User: The target is bacterial holo-[acyl-carrier-protein] synthase.

Target sequence: MVCGIGTDVVEILRIKKSCLRFGRRFLERVFTPNEIKYCQGKKRSYEHLAARFAAKEAVLKAFGVGWPIISLKNIEIVNDPITGSPEIQLYGRAKYVADSIQAHTIFITLSHSEHFATAFAVATKKVGY

Starting nanobody, numbered sequentially along the chain: QVKLEESGGGLVQAGGSLRLSCAASGSIRSIWFIGWFRQAPGKEREFVADIGWGGDDTYYADSVKGRFTIYRDNYKNTVYLQMNSLKPEDTAVYYCNAFDLGVFKEYWGQGTQVTVSS

Here is the predicted structure of the unmutated complex.
Amino acid sequence: MVCGIGTDVVEILRIKKSCLRFGRRFLERVFTPNEIKYCQGKKRSYEHLAARFAAKEAVLKAFGVGWPIISLKNIEIVNDPITGSPEIQLYGRAKYVADSIQAHTIFITLSHSEHFATAFAVATKKVGY
Amino acid sequence: QVKLEESGGGLVQAGGSLRLSCAASGSIRSIWFIGWFRQAPGKEREFVADIGWGGDDTYYADSVKGRFTIYRDNYKNTVYLQMNSLKPEDTAVYYCNAFDLGVFKEYWGQGTQVTVSS
Repeated sequence: MVCGIGTDVVEILRIKKSCLRFGRRFLERVFTPNEIKYCQGKKRSYEHLAARFAAKEAVLKAFGVGWPIISLKNIEIVNDPITGSPEIQLYGRAKYVADSIQAHTIFITLSHSEHFATAFAVATKKVGY
Repeated sequence: QVKLEESGGGLVQAGGSLRLSCAASGSIRSIWFIGWFRQAPGKEREFVADIGWGGDDTYYADSVKGRFTIYRDNYKNTVYLQMNSLKPEDTAVYYCNAFDLGVFKEYWGQGTQVTVSS
């Protein structure tokens, strides 16, 4: 049962400008160490970072909340080691909020073009009897 | 709209201390980090220090590490810069700076003068 949906679109240039302007002061406050390592290993690193920013925003929208209530580092995008598919790991307050709305599973999909990155998130409840 | 108001600047002798304050007001819910830049006459504005709005993560320019400490009051929308062991080269206008992650926008204060005499 769907209990929330969210989508976000972000200009890749905004992410790139922020990374160039602030360096670690931006990167390490928005993204987890694993996300930074993964994205910086990619040829189009800013596109991948922008997609993860959009994913974090989409998840927050699916929960019906925003920052600063939930740190963006509490929503981590990890890639499945077998399929390569992006998945969500929740920590801290993000996990608490997910539990409070009975969101068992969070599905995401990411995409980007030349100028924009997008993400779509679906929060689903545990199937009960 | 975010408004940043600095205070605490002044004249101090080398080796002395000052504490700068920056009070943030307005639409501050999406402020992500806040801190300080400085600009000496004829030079470019340079980063000094900042702190995460909701956390305790801090960054310092190499030139001030060990001498300056940035911190927040948990009950106020105010950030402080404690400046110790001041040198004449620390003389500058110090600007409060905040980054709003909601709109990807920087905000600046009006600046406060710090003058360190030898």

Structures and outcomes here are computed rather than measured, with each swap's effect inferred from how a structure prediction model rates the interface.

What happens with W to V at position 32 and E to D at position 106?

Expert: In CDR1, W32 lies against target R29, V30, W67 and L72 and hydrogen-bonds to the R29 backbone. In CDR3, E106 forms a salt bridge with target R21 and touches F22. Predicted affinity decreases sharply. D106 keeps the bridge, but V32 reaches only V30 and the nanobody shifts. Valine may be too short here, though the swaps are not separated.

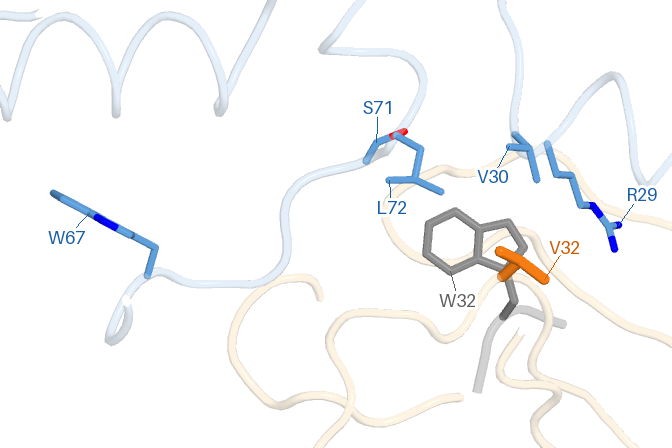
W to V at position 32 near target R29, V30, W67 and L72, with the old side chain gray, the new one orange and target residues blue. In every panel, a dashed line is a polar contact in that particular model; some don't hold up in repeat predictions, and the text doesn't count them.

User: What about F to E at position 33, and D to E at 50, G to E at 52 and Y to E at 59 in CDR2?

Expert: F33 rests on target F22, R25 and R29, D50 pairs with both arginines, and G52 grazes R29. Y59 lies along target R24, R25 and R29, hydrogen-bonding to E28 and the R24 backbone. The set is predicted to impair binding severely, and no reliable pose emerges. Even beside arginines, clustered glutamates probably cannot replace aromatic packing.

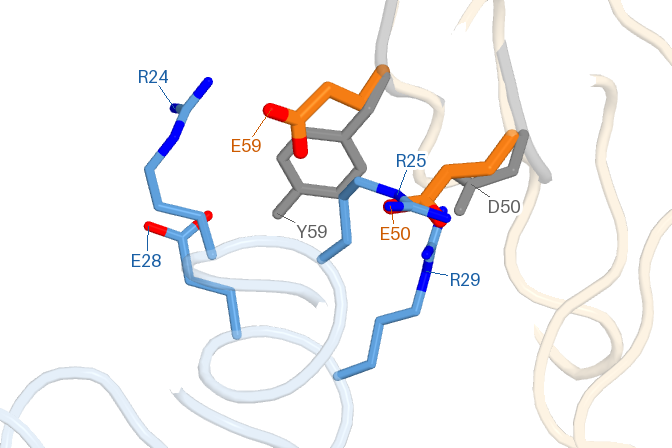
Y to E at position 59 and D to E at 50, laid onto the earlier pose near target R24, R25, E28 and R29.

User: And G to T at position 102 with F to Y at 104?

Expert: In CDR3, G102 only brushes target W67, while F104 sits among target V10, R14, I15, F26 and F53. This design is far inferior by the score. T102 makes a backbone hydrogen bond to R14, and Y104 leaves the hydrophobic pocket for target R14, K17 and S18. The hydroxyl may resist burial, or threonine may reshape the loop.

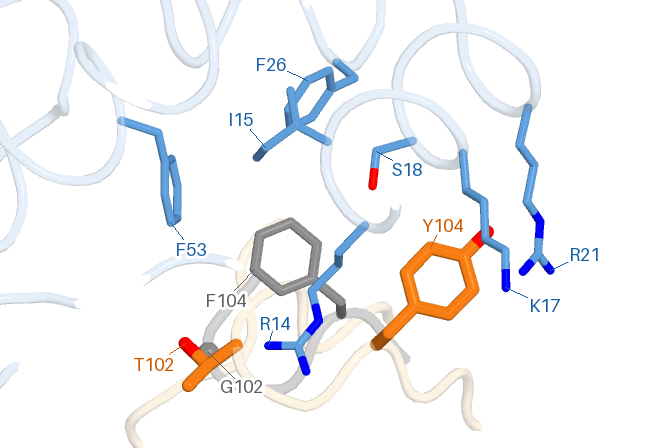
F to Y at position 104 and G to T at 102, with target R14, I15, K17, S18, F26 and F53.

User: How do S to G at position 30 and G to Y at 54 fare?

Expert: S30 in CDR1 touches target W67, and G54 in CDR2 has no steady partner. The pair is predicted to improve binding and becomes the working design. G30 mostly lets go of W67, and binder W32 loses packing on target R29 and V30, but Y54 reaches target P68. Aromatic rings sit well on proline, which may explain the gain.

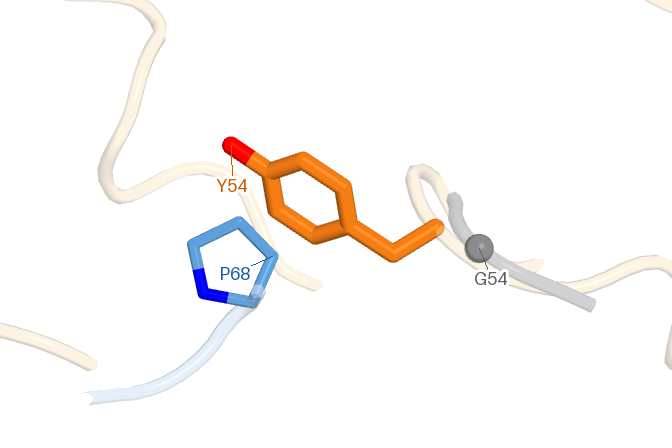
G to Y at position 54 beside target P68.

User: What about Y to F at position 54, Y to T at 59, F to Y at 99 and L to I at 101?

Expert: Y54 touches target P68, and Y59 spans target R24, R25, E28 and R29. In CDR3, F99 meets target F22 and F26, and L101 meets F26, V30, F53 and W67. Predicted affinity decreases. F54, Y99 and I101 retain those partners, with Y99 adding a hydrogen bond to target S18. However, T59 gives up R24 and E28, and binder F104 loses F26. Either loss could contribute.

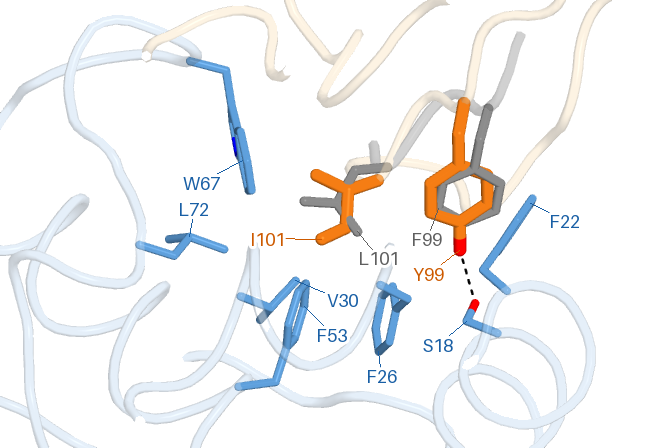
L to I at position 101 and F to Y at 99, with target S18, F22, F26, V30, F53 and W67.

User: And D to Q at position 57 with E to V at 106?

Expert: D57 in CDR2 holds target R29 through a salt bridge and a backbone hydrogen bond, while E106 pairs with target R21. The combination is predicted to be damaging. Q57 keeps the backbone bond and V106 touches R21 and F22, but both salt bridges disappear. Losing two acids against this basic surface is a plausible cause.

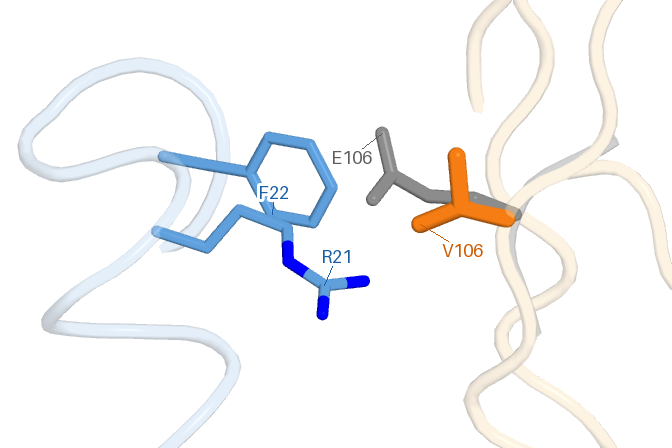
E to V at position 106 beside target R21 and F22.

User: What comes of W to L at position 32, G to S at 55, D to S at 57 and T to I at 58?

Expert: W32 contacts target W67, L72 and the R29 backbone. D57 pairs with R29, T58 skims it, and G55 has no steady contact. Predicted affinity increases, making this the working design. L32 lies against R29 and W67, S57 hydrogen-bonds to R29 through backbone and side chain, and binder Y54 gains W67. S55 and I58 add little contact. The smaller leucine may let CDR2 settle closer, and the salt bridge at 57 appears dispensable.

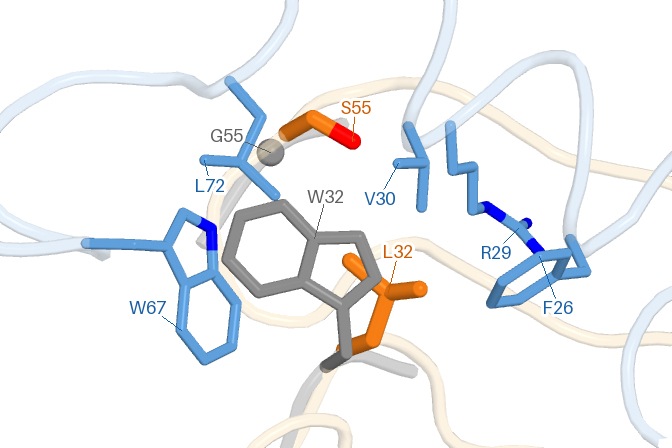
W to L at position 32 and G to S at 55, with target F26, R29, V30, W67 and L72.

User: How about Y to K at position 59 with L to I at 101?

Expert: Y59 covers target R24, R25, E28 and R29, and L101 now rests on target F53 and W67. Predicted affinity falls steeply. K59 hardly reaches R25, I101 trades W67 for F26, and binder D50 loses its bridge to R29. Lysine is probably repelled by the arginines, although isoleucine may share responsibility.

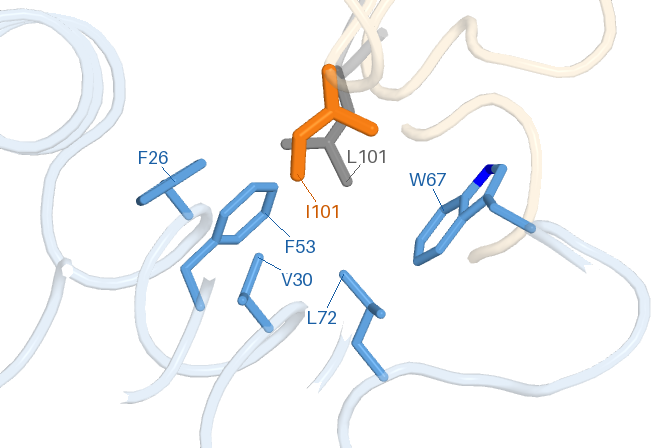
L to I at position 101 among target F26, V30, F53, W67 and L72.

User: What about G to S at position 30, L to W at 32, Y to G at 54 and I to T at 58?

Expert: These restore starting residues. L32 touches target R29 and W67, Y54 covers W67 and P68, and G30 and I58 make only glancing contact. The result is inferior by the score. S30 and W32 recover their original contacts, but G54 has no steady partner. This suggests that the ring at 54 matters, without isolating it.

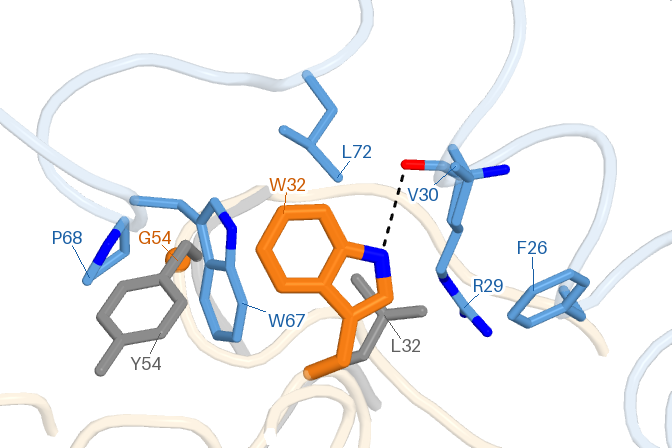
L to W at position 32 and Y to G at 54, with target R29, V30, W67, P68 and L72.

User: And F to N at position 33 with D to W at 50?

Expert: F33 lies on target F22, R25 and R29, and D50 bridges those arginines. The swaps are predicted to be severely damaging, leaving no dependable pose. Removing a ring and burying tryptophan where an acid sat probably disrupts both packing and charge pairing.

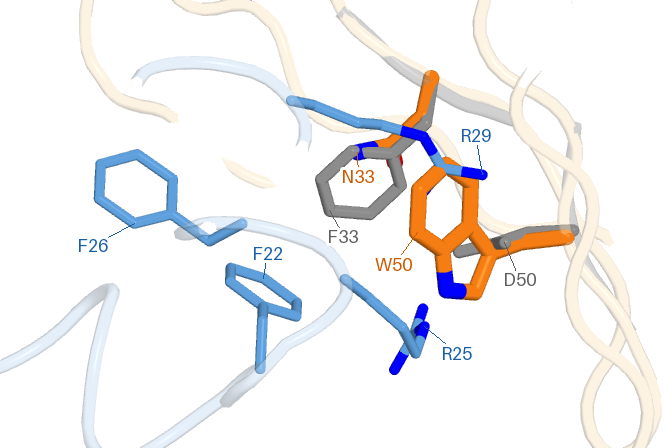
F to N at position 33 and D to W at 50, laid onto the earlier pose near target F22, R25 and R29.

User: What of L to I at position 32, F to I at 33, D to F at 50 and S to G at 57?

Expert: All four original residues contact target R29. L32 also meets target W67, F33 meets F22 and R25, and D50 pairs with R25. Predicted affinity drops greatly, and the nanobody cannot be placed with confidence. Nonpolar replacements presumably leave the arginines short of polar partners.

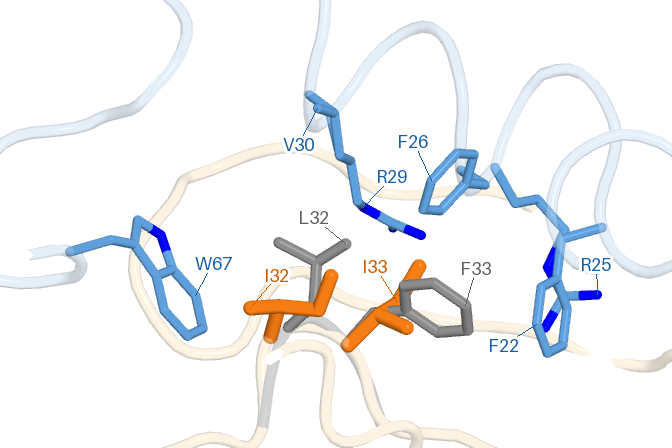
F to I at position 33 and L to I at 32, laid onto the earlier pose near target F22, R25, R29 and W67.

User: How do I to Q at position 51 and F to W at 104 fare?

Expert: I51 in CDR2 grazes target R29, while F104 nestles against target R14, I15, F26 and F53. The pair is predicted to be tolerated with no clear gain, so the working design stays. Q51 remains peripheral and W104 keeps the same partners, suggesting that the pocket accepts a larger, mostly nonpolar ring.

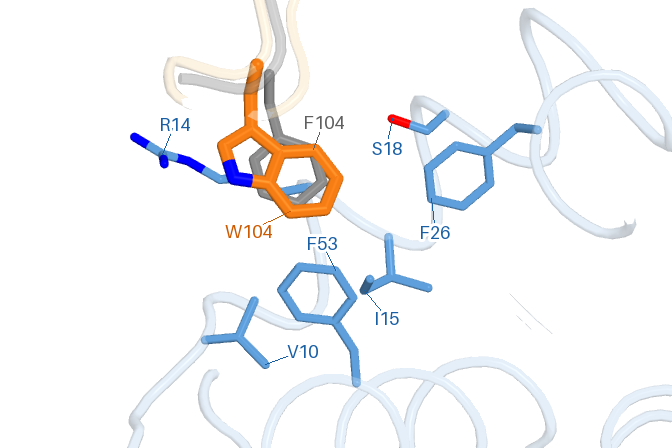
F to W at position 104 among target R14, I15, F26 and F53.

User: And Y to Q at position 54 with L to E at 101?

Expert: Y54 contacts target W67 and P68, and L101 contacts F53 and W67. These swaps are predicted to impair binding. Q54 moves to target I69, while E101 touches target L72 and approaches target E57. Like-charge repulsion and lost hydrophobic contact are both likely costs.

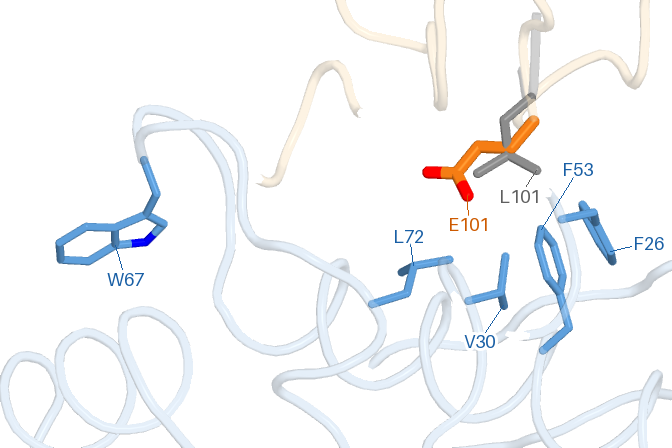
L to E at position 101 near target F53, W67 and L72.

User: What about R to I at position 29 and G to D at 30?

Expert: In CDR1, the binder's R29 skims target W67 and P68, and G30 skims W67. Predicted affinity is essentially unchanged, and neither swap is kept. I29 settles on P68 and D30 on W67, but these edge contacts apparently add little.

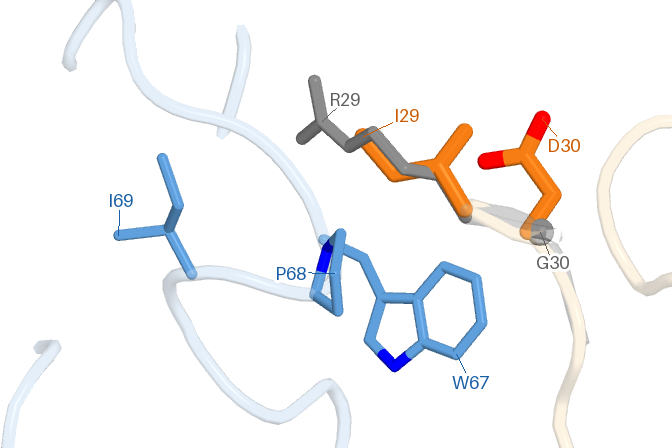
R to I at binder position 29 and G to D at 30, near target W67, P68 and I69.

User: What happens with G to N at position 30, D to G at 50, Y to F at 54 and F to W at 99?

Expert: G30 and Y54 border target W67, with Y54 also on P68. D50 bridges target R25 and R29, and F99 meets F22 and F26. The design is far inferior by the score and has no trustworthy pose. Losing D50 is the main suspect, since every design replacing it loses its pose, though always alongside other swaps.

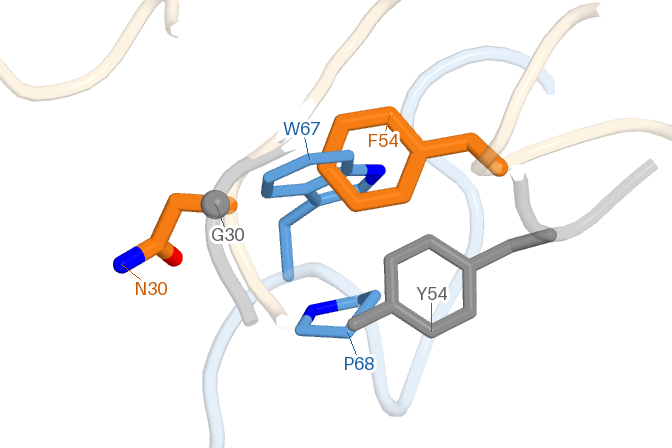
Y to F at position 54 and G to N at 30, laid onto the earlier pose near target W67 and P68.

User: And L to M at position 32 with Y to F at 59?

Expert: L32 touches target R29 and W67, and Y59 hydrogen-bonds to target E28 and the R24 backbone. The pair is predicted to be neutral and is not carried forward. M32 adds target V30, and F59 lies along R24, R25, E28 and R29 without those bonds, so the hydroxyl seems optional.

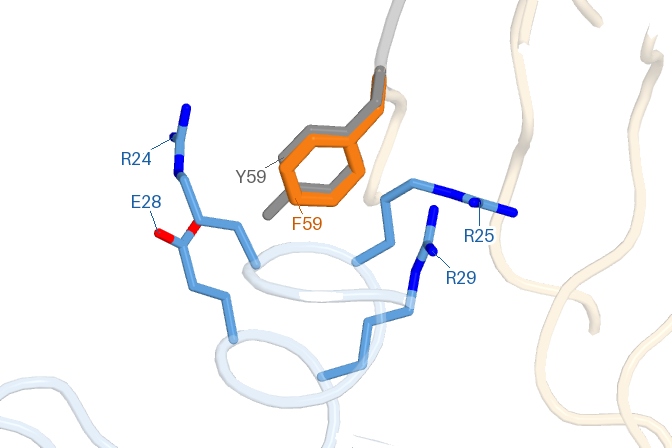
Y to F at position 59 beside target R24, R25, E28 and R29.

User: How about Y to N at position 59 with N to E at 97?

Expert: Y59 spreads across target R24, R25, E28 and R29, while N97, at the base of CDR3, scarcely reaches R25. The design is about level by the score, so the working design stands. N59 loses most contact, but E97 forms a salt bridge with R25, and binder F37 gains R25 too. These gains may offset the missing ring.

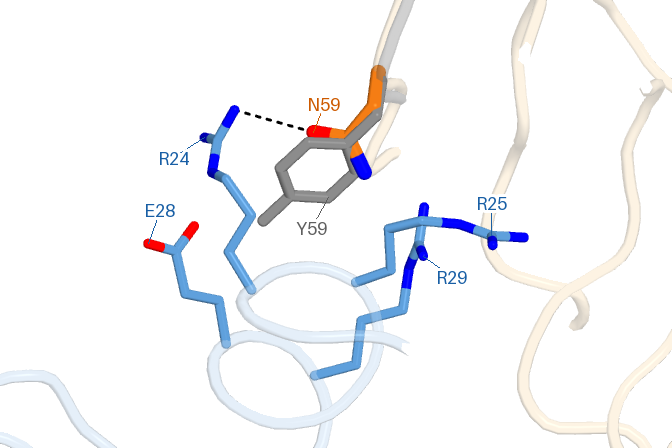
Y to N at position 59 beside target R24, R25, E28 and R29.

User: What about F to W at position 33, F to I at 99, L to V at 101 and V to W at 103?

Expert: F33 contacts target F22, R25 and R29, F99 contacts F22 and F26, and L101 contacts F53 and W67. V103 in CDR3 brushes target R14. Predicted affinity decreases markedly. W33 trades R25 for F26, I99 loses F26, and V101 loses F53. W103 enters the pocket at target V10, R14, I15 and F53, while binder F104 loses R14. The tryptophans may crowd their neighbors out of position.

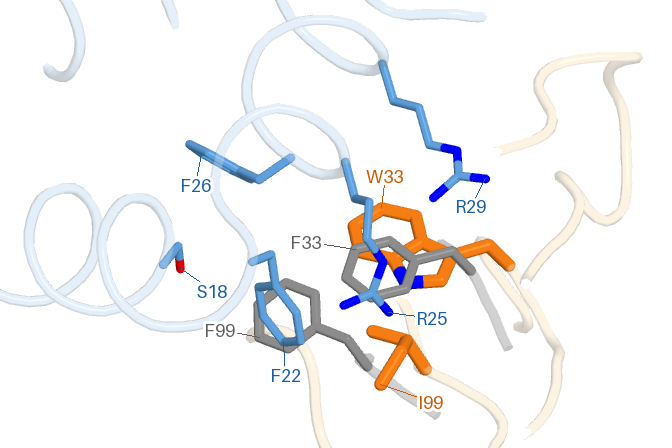
F to W at position 33 and F to I at 99, with target F22, R25, F26 and R29.

User: Which design is best overall, and what does this target want?

Expert: The best is the working design carrying G30, L32, Y54, S55, S57 and I58. It is far superior to the start by the score, with a confidently predicted interface.

Final sequence: QVKLEESGGGLVQAGGSLRLSCAASGSIRGILFIGWFRQAPGKEREFVADIGWYSDSIYYADSVKGRFTIYRDNYKNTVYLQMNSLKPEDTAVYYCNAFDLGVFKEYWGQGTQVTVSS

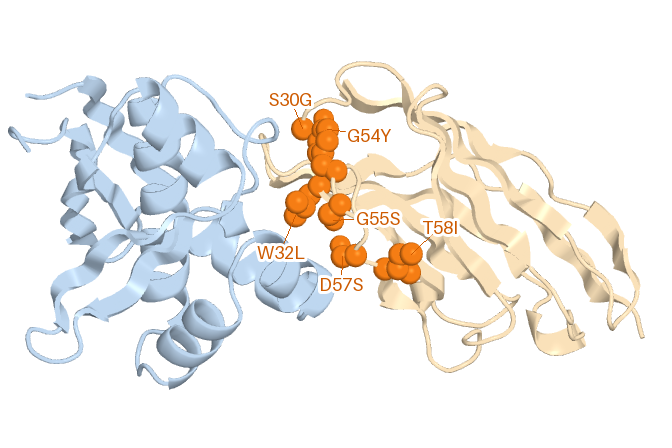
The final complex, with the target pale blue, the binder pale orange and side chains that differ from the start as orange spheres.

The predictions favor an acid and an aromatic ring, binder D50 and F33, against target R25 and R29. Binder S57 adds hydrogen bonds to R29, and E106 pairs with target R21. Binder position 59 suits tyrosine or phenylalanine, with asparagine tolerated alongside E97.

The target's hydrophobic patch around I15, F22, F26 and F53 favors binder F99, L101 and phenylalanine or tryptophan at 104. Near target W67 and P68, the predictions favor leucine or methionine at binder position 32 and tyrosine at 54.

They disfavor designs that replace D50 or F33, or that put lysine at 59, glutamate at 101, valine at 32 or tyrosine at 104. Because all swaps come in groups, these individual preferences remain inferences.